The target is a bacterial single-stranded DNA-binding protein: MNNVVLKGRLTKDVELRYTQASEPKAYCMFGLAVNRMKQGECDFINCKAWGKTAEFIGQYFKKGQEILLQGRIEVSTQDTDGVKKTFTNVVAERVEFCGSKGDNQASNTDGSAGFTPTNFDEDDDLPF

The starting antibody Fv, numbered sequentially along each chain: VH: EVQLVESGGGLIQPGGSLRLSCAASGLTFGIHLMSWVRQAPGKGLEWVSVIANGGQTFYADSVKGRFTISRDNSKNTLYLQMNSLRAEDTAVYYCARAIIFSVSWGQGTLVTVSS VL: DIQMTQSPSSLSASVGDRVTITCQASQDIRRDLNWYQQKPGKAPKLLIYDATSLQTGVPSRFSGSGSGTDFTFTISSLQPEDIATYYCQQNYTASWTFGQGTRLEIK

Structure prediction before any mutation:
Amino acid sequence: MNNVVLKGRLTKDVELRYTQASEPKAYCMFGLAVNRMKQGECDFINCKAWGKTAEFIGQYFKKGQEILLQGRIEVSTQDTDGVKKTFTNVVAERVEFCGSKGDNQASNTDGSAGFTPTNFDEDDDLPF
Amino acid sequence: EVQLVESGGGLIQPGGSLRLSCAASGLTFGIHLMSWVRQAPGKGLEWVSVIANGGQTFYADSVKGRFTISRDNSKNTLYLQMNSLRAEDTAVYYCARAIIFSVSWGQGTLVTVSS
Amino acid sequence: DIQMTQSPSSLSASVGDRVTITCQASQDIRRDLNWYQQKPGKAPKLLIYDATSLQTGVPSRFSGSGSGTDFTFTISSLQPEDIATYYCQQNYTASWTFGQGTRLEIK
Repeated sequence: MNNVVLKGRLTKDVELRYTQASEPKAYCMFGLAVNRMKQGECDFINCKAWGKTAEFIGQYFKKGQEILLQGRIEVSTQDTDGVKKTFTNVVAERVEFCGSKGDNQASNTDGSAGFTPTNFDEDDDLPF
Repeated sequence: EVQLVESGGGLIQPGGSLRLSCAASGLTFGIHLMSWVRQAPGKGLEWVSVIANGGQTFYADSVKGRFTISRDNSKNTLYLQMNSLRAEDTAVYYCARAIIFSVSWGQGTLVTVSS
Repeated sequence: DIQMTQSPSSLSASVGDRVTITCQASQDIRRDLNWYQQKPGKAPKLLIYDATSLQTGVPSRFSGSGSGTDFTFTISSLQPEDIATYYCQQNYTASWTFGQGTRLEIK
């Protein structure tokens, strides 16, 4: 079982991208600032998302906004010139707004008012 | 509300070039997909090209190497440069803007490729 | 390439009839399917997104169902203004593909 739930704030605006392939799939990478129990302490968590989850995050969330997500931990190792580096990311699978009604609603939406928690399912063709 | 207006269509001979424009209003350009979709007379809809947030571009196989999509965010305008035109490129060309829950369409501009 | 197969190609029905159109994707596209209405000489209009969600301002007689590869579009009680061609479209990828269309006529 690999399950993570995070509530945090985006550290910067999300950059939505598409895989460079014949069937391009959406993805994004973003950072979350997650408060610890001790006041003034914060964890910075690397996150990524795919498909409609990525499109939703990229279109509806901005720097400083609070997000609630459920996902899984993904660990990858990169070997560059004999130096191995390990990267840990949370892959967001389900996301929610955390604010009051209308806080994060859709500065860019055309009639998608009322969109709330979704499960967009994992995509098999992710490049990470 | 989003409004999209295409222009630049017309009659051209095979092998010729045209540049289509799509003027957009009521949206923030560059945070969504901007696409060209064409429809030959009496036929169905065919995706042509898309430019994504951040400037990535993708093309249908039938137009790769001949068509170039681009945009100018300062003018809120999408472009399609069409080179080496063929008779089968004859269609109404639509500009479309997509976000996760919505697609808005322009009214289209006719391109006719005929000897 | 994700192929979208739409059925039937044309359909004739009376006002008040229930109309059903199907769309089959060549692979699992989850629920990433839109339905459009296109009237003669006009641009397509989005009716249904995410397979089942009604776009704002679209009458409740329109509905969509399905997921994975098999999708259905329904008009519960056909109205005269529903004369159009209807298209399904996958947006699972940024390289959209459309069904070939269903031409709906009123008897």

All structures and binding effects here are inferred by computation, not observed.

Do light-chain p.Tyr49Lys and p.Thr93Leu do anything to the starting design's binding? Yes, they are predicted to weaken it, so neither is kept. Framework position 49 had no steady contact, and its new lysine sits near target Lys52, where like charges may repel. In CDR-L3, Leu93 still touches target Glu23 but loses Pro24, and the light chain's hydrogen bonds to target Glu23 and Lys25 disappear.

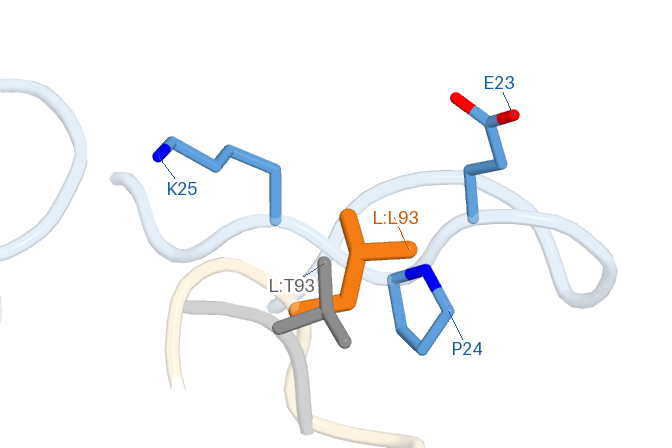
Light-chain p.Thr93Leu, with the old side chain gray, the new one orange, and target Glu23, Pro24 and Lys25 blue. Here and below, any dashes link polar atoms that lie close in one sampled model; a bond that most other predictions lack is treated as absent in the text.

Does a variant with heavy-chain p.Arg97Leu and light-chain p.Arg30Ser lose or gain affinity? Neither, by prediction, so the starting design stays. Leucine in CDR-H3 cannot keep the arginine's salt bridge to target Asp110, and serine in CDR-L1 gives up a faint touch on target Asp123. That bridge may be dispensable, although the pose also shifts.

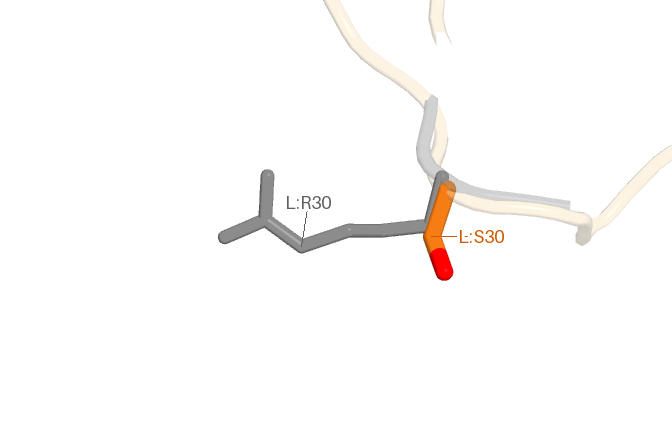
Light-chain p.Arg30Ser, with the old binder laid onto the new pose and no target residue near enough to draw.

Do heavy-chain p.Ile31Val and light-chain p.Asn91Asp enhance binding? Yes, predicted binding improves, and this becomes the best design so far. As the pose shifts, CDR-H1 position 31 trades target Asn108 for Gln59, in a helix. In CDR-L3, an asparagine that only grazed target Lys52 becomes an aspartate forming a salt bridge with it, while light-chain Asp50 loses its own. The new charge pairing is a plausible help, but this trial cannot separate the swaps.

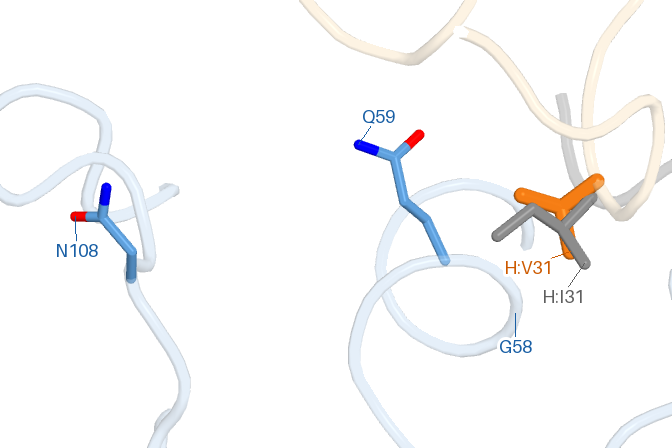
Heavy-chain p.Ile31Val with target Gly58, Gln59 and Asn108.

How does a variant with heavy-chain p.Gly54Asn and p.Ile100Leu compare with the best design so far? Its predicted affinity falls far short, and it is set aside. In CDR-H2, Asn54 adds a hydrogen bond to the backbone of target Leu16. In CDR-H3, Leu100 keeps target Lys52, Phe56 and Tyr60 but loses Glu55, Phe115 and the backbone hydrogen bond to Gln59. Heavy-chain Ile99 also leaves target Gln59, so the shifted pose may grip the helix less well.

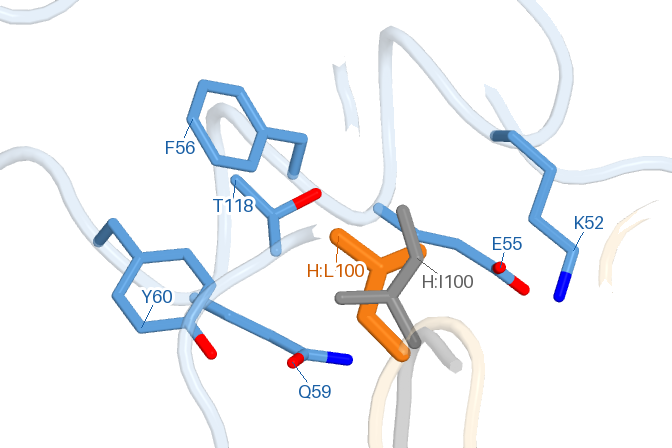
Heavy-chain p.Ile100Leu, with the old binder laid onto the new pose, beside target Lys52, Glu55, Phe56, Gln59 and Tyr60.

Does heavy-chain p.Ile99Glu with light-chain p.Asp91Leu, p.Thr93Ser and p.Ala94Gly make a better binder? No, a far worse one is predicted, and the swaps are dropped. No reliable pose emerges, so only the old contacts offer clues. Leucine cannot replace the salt bridge to target Lys52, and glycine removes the methyl group beside target Tyr18 and Pro24. The other swaps disturb packing against target Gln59 and Glu23.

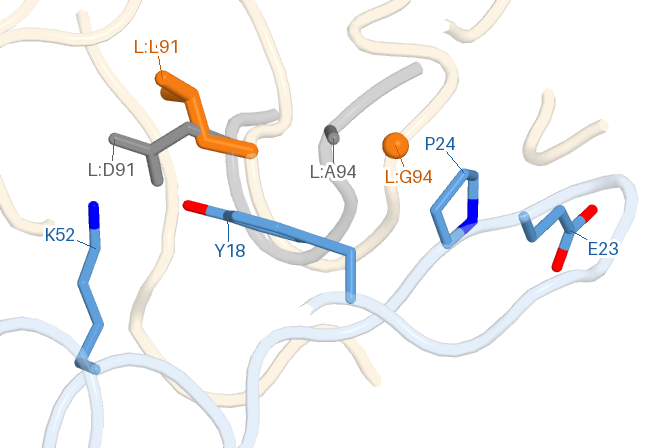
Light-chain p.Ala94Gly and p.Asp91Leu, laid onto the earlier pose, with target Tyr18, Glu23, Pro24 and Lys52.

Do heavy-chain p.Ala52Val and p.Gln56Glu with light-chain p.Arg31Leu and p.Tyr92Trp affect binding at all? Yes, modelled binding weakens sharply, and none is kept. The variant cannot be placed with confidence. Heavy-chain Ala52 and Gln56 had lain against target Tyr18, where extra bulk or charge may fit poorly. Tryptophan lacks the hydroxyl of light-chain Tyr92, which had hydrogen-bonded to target Lys25. Light-chain Arg31 had no steady partner.

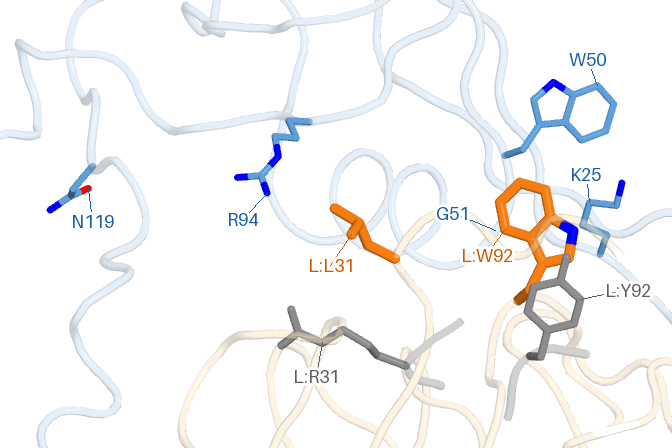
Light-chain p.Tyr92Trp and p.Arg31Leu with target Lys25, Trp50, Gly51, Arg94 and Asn119.

Is affinity lost or gained with heavy-chain p.Phe29Gly, p.Val31Ile and p.Ile100Leu plus light-chain p.Gln55Glu? A large loss is predicted, so the best design so far stands. Heavy-chain Val31 and Ile100 had both met the target helix around Gln59, while the other replaced residues had no steady contact. Without a trustworthy new pose, the cause stays open.

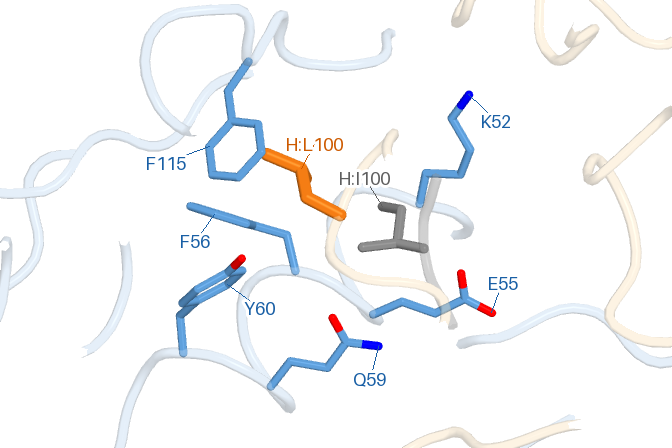
Heavy-chain p.Ile100Leu with target Lys52, Glu55, Phe56, Gln59, Tyr60 and Phe115.

Is binding enhanced by heavy-chain p.Leu33Asn, p.Ile99Val and p.Ile100Leu with light-chain p.Ser95Asn? No, computed binding drops, and these are discarded. Heavy-chain Asn33 hydrogen-bonds to target Tyr18 where leucine had packed. Light-chain Asn95 keeps a bond to the target's Ser22 backbone and adds contact with Pro24. In the shifted pose, however, heavy-chain Val99 loses target Gln59, and Leu100 holds only target Lys52 and Phe56. The polar gains may not repay that lost packing.

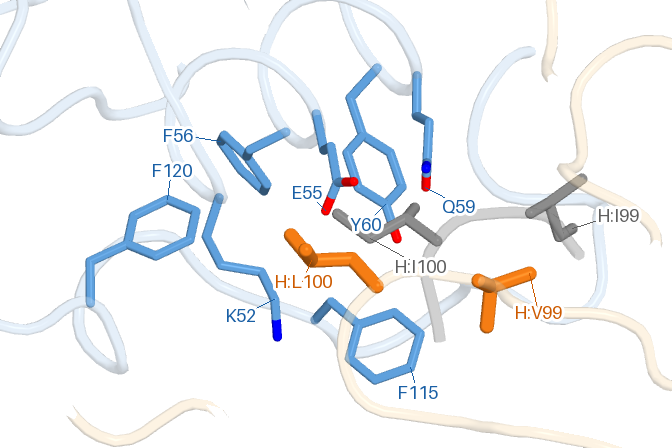
Heavy-chain p.Ile100Leu and p.Ile99Val with target Lys52, Glu55, Phe56, Gln59, Tyr60, Phe115 and Phe120.

Where do heavy-chain p.Leu33Ile and p.Ile99Pro with light-chain p.Asp28Tyr and p.Arg31Gln leave affinity? They leave it far below the best design so far, by prediction, and are not kept. Heavy-chain position 33 moves from target Tyr18 to Leu16, Glu55 and Gln59. Proline, which constrains the CDR-H3 backbone, meets target Lys52 and Glu55, while neighboring Ile100 loses its hold on target Lys52 and its bond to Gln59. Neither light-chain site makes steady contact, so the heavy chain's rearrangement seems the likelier cause.

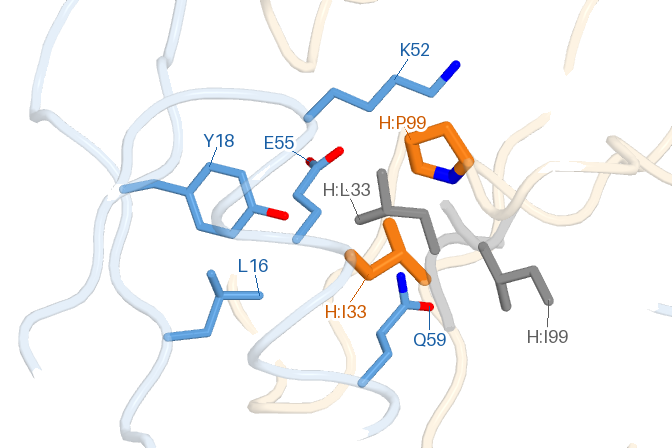
Heavy-chain p.Leu33Ile and p.Ile99Pro, with the old binder laid onto the new pose, beside target Leu16, Tyr18, Lys52, Glu55 and Gln59.

Do heavy-chain p.Phe58Tyr and light-chain p.Thr93Ala make this a better binder? No, it is expected to be much worse, and both are dropped. No dependable pose is found. In CDR-H2, Phe58 had nestled against target Tyr18, Gln20 and Pro24, where an added hydroxyl may lack room. Alanine, meanwhile, offers less surface to target Glu23 than threonine did.

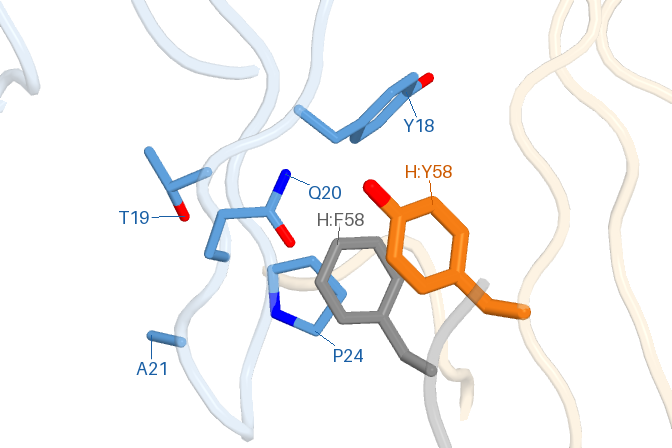
Heavy-chain p.Phe58Tyr with target Tyr18, Thr19, Gln20, Ala21 and Pro24.

Do heavy-chain p.Ile99Gln and p.Ile100Met with light-chain p.Asp32Tyr and p.Ser95Gln do anything to binding? Yes, they greatly weaken it in the prediction, so none carries forward. The pose is too uncertain to read. More flexible side chains replace the branched isoleucines at the target helix, which may loosen the packing. Light-chain Tyr32 removes a negative charge beside target Lys52, and Gln95 lengthens a residue that had bonded to the target's Ser22 backbone.

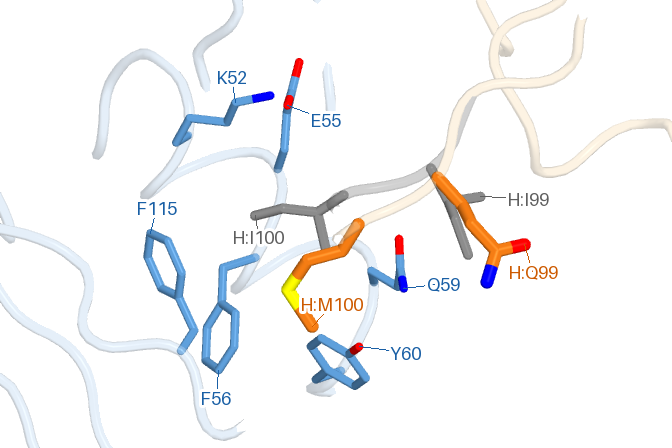
Heavy-chain p.Ile100Met and p.Ile99Gln, laid onto the earlier pose, with target Lys52, Glu55, Phe56, Gln59, Tyr60 and Phe115.

Does a variant with heavy-chain p.Phe29Gly, p.Gly54Asn and p.Ile100Leu plus light-chain p.Ser53Lys lose or gain affinity? It gains predicted affinity and becomes the best design so far. Heavy-chain Asn54 again bonds to the target's Leu16 backbone. Leu100 gives up target Tyr60 and the Gln59 bond, but this time keeps Glu55 and Phe115 alongside Lys52 and Phe56. In the shifted pose, heavy-chain Val31 and light-chain Asp91 gain backbone hydrogen bonds to target Gln59 and Lys52, respectively.

The swaps at 54 and 100 fared badly as a pair, so the difference lies with heavy-chain Gly29, light-chain Lys53 or both. Gly29 only brushes target Gln59 and Lys53 has no steady contact, which suggests an indirect effect, perhaps on loop shape.

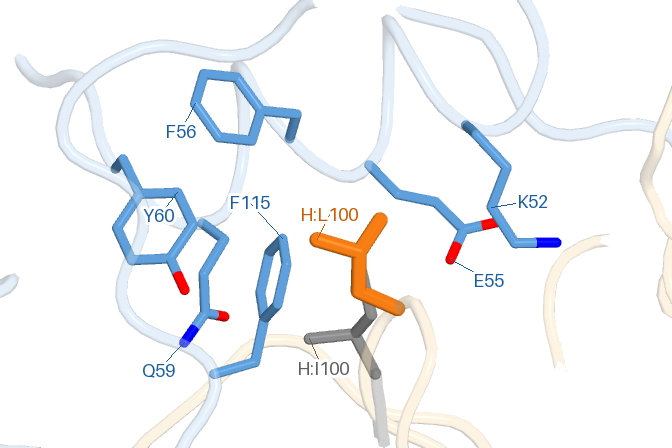
Heavy-chain p.Ile100Leu with target Lys52, Glu55, Phe56, Gln59, Tyr60 and Phe115.

Do light-chain p.Arg30Asn and p.Ala94Ile enhance binding? No, they are predicted to reduce it, and neither stays. Position 30 has no steady contact either way, and Ile94 keeps alanine's packing on target Tyr18 and Pro24 and its backbone bond to Pro24. The pose shifts, though, rearranging heavy-chain Leu100 and costing light-chain Asp91 its backbone bond to target Lys52. The larger side chain may nudge the binder out of place.

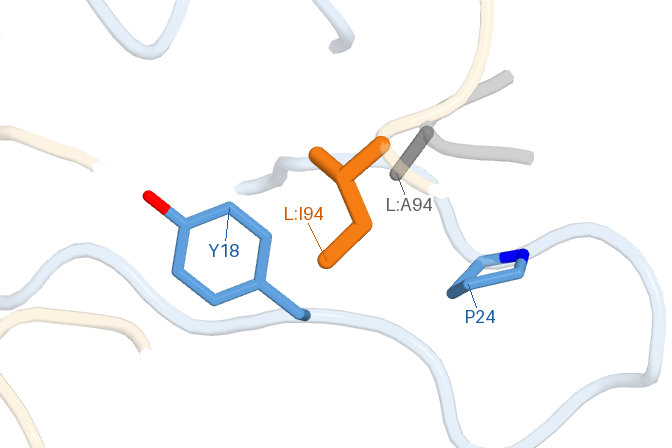
Light-chain p.Ala94Ile with target Tyr18 and Pro24.

How does heavy-chain p.Ser102Arg with light-chain p.Gln55Val, p.Asp91Tyr and p.Ser95His compare with the best design so far? It falls far short in modelled affinity and is set aside. Light-chain His95 gains hydrogen bonds to target Ser22 and Glu23, but Tyr91 merely skims target Lys52, losing both salt bridge and backbone bond. Heavy-chain Arg102 loses serine's contact with target Ala113, and light-chain position 55 stays unengaged. The added loop contacts apparently cannot offset these losses.

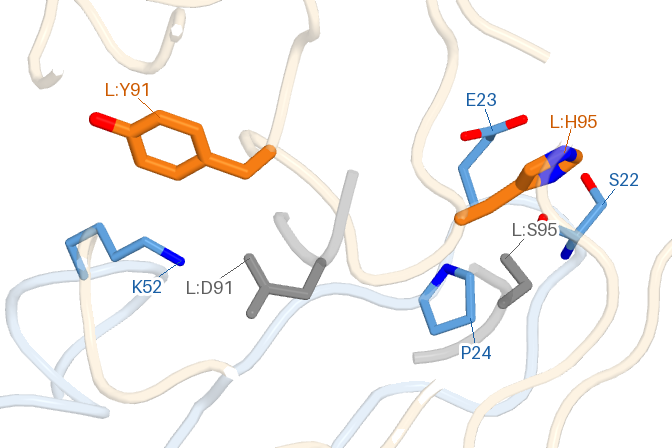
Light-chain p.Ser95His and p.Asp91Tyr with target Ser22, Glu23, Pro24 and Lys52.

Do heavy-chain p.Val31Ile and light-chain p.Arg31Asn make a better binder? No, a worse one by prediction, so both are dropped. Isoleucine keeps valine's contacts with target Leu16, Gly58 and Gln59. Light-chain Arg31, however, now rests against target Asp123 and forms a salt bridge with Asp124, and neutral asparagine loses both. That may explain the decline, though light-chain Asp91 also loses its backbone bond to target Lys52.

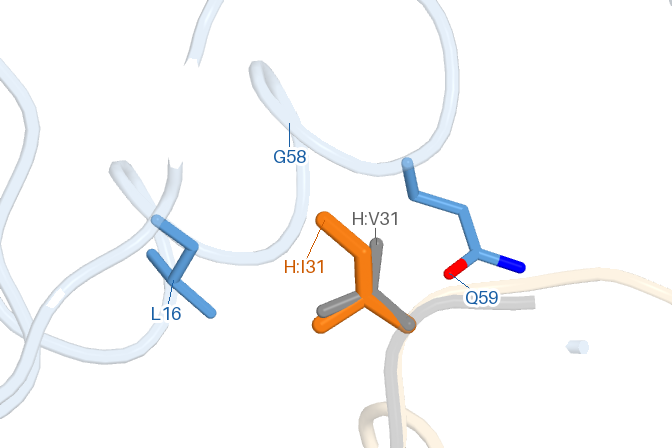
Heavy-chain p.Val31Ile with target Leu16, Gly58 and Gln59.

Does heavy-chain p.Leu33Pro with light-chain p.Thr56Leu, p.Asp91Ile and p.Ala94Arg change binding at all? Yes, it is computed to weaken it severely, and nothing is kept. No convincing pose results. Light-chain Ile91 cannot pair with the charge of target Lys52, while heavy-chain Pro33 and bulky light-chain Arg94 may disrupt the packing around target Tyr18. Light-chain Thr56 had no steady contact.

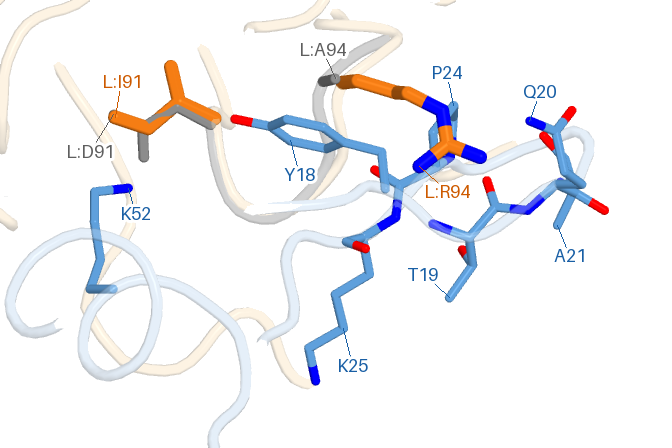
Light-chain p.Ala94Arg and p.Asp91Ile, laid onto the earlier pose, with target Tyr18, Pro24, Lys25 and Lys52.

Which design comes out best overall? It carries heavy-chain p.Phe29Gly, p.Ile31Val, p.Gly54Asn and p.Ile100Leu with light-chain p.Ser53Lys and p.Asn91Asp. It is predicted to bind far better than the start, with moderate confidence in the interface.

Its sequence is: VH: EVQLVESGGGLIQPGGSLRLSCAASGLTGGVHLMSWVRQAPGKGLEWVSVIANNGQTFYADSVKGRFTISRDNSKNTLYLQMNSLRAEDTAVYYCARAILFSVSWGQGTLVTVSS VL: DIQMTQSPSSLSASVGDRVTITCQASQDIRRDLNWYQQKPGKAPKLLIYDATKLQTGVPSRFSGSGSGTDFTFTISSLQPEDIATYYCQQDYTASWTFGQGTRLEIK

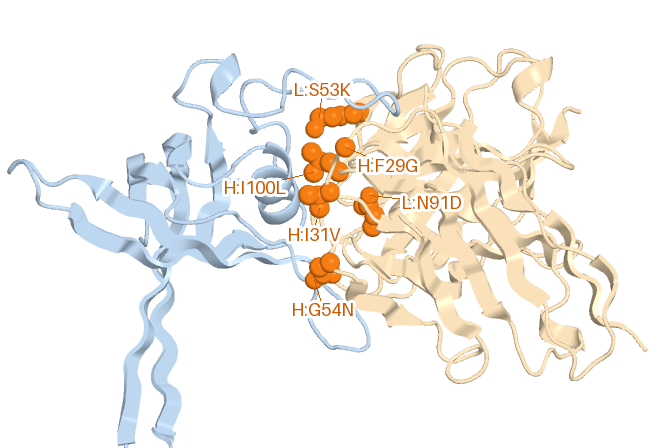
The whole final complex, with the target pale blue, the binder pale orange and side chains that differ from the start as orange spheres.

What does this target want from a binder? Since every trial combines swaps, the lessons for single positions are inferences. At the target helix, the predictions favor an aspartate at light-chain 91 to pair with target Lys52. They also favor nonpolar heavy-chain residues: Val31 by target Leu16 and Gly58, Leu100 against target Phe56 and Phe115, and Phe101 against target Phe115 and Phe120. Leu100 succeeds only in company with heavy-chain Gly29 and Asn54 and light-chain Lys53.

Around target Tyr18 and Pro24, the predictions favor keeping heavy-chain Leu33 and Phe58 for packing, with small alanines at heavy-chain 52 and light-chain 94. Heavy-chain Asn54 and Gln56 supply hydrogen bonds to the target backbone, light-chain Tyr92 bonds to target Lys25, and light-chain Thr93 rests on target Glu23. A positive light-chain Arg31 suits the target's acidic tail.

The predictions disfavor variants that put positive charge near target Lys52, remove light-chain Asp91, replace heavy-chain Ile99 or crowd the Tyr18 loop. New hydrogen bonds on that loop do not rescue designs that lose their hold on the helix.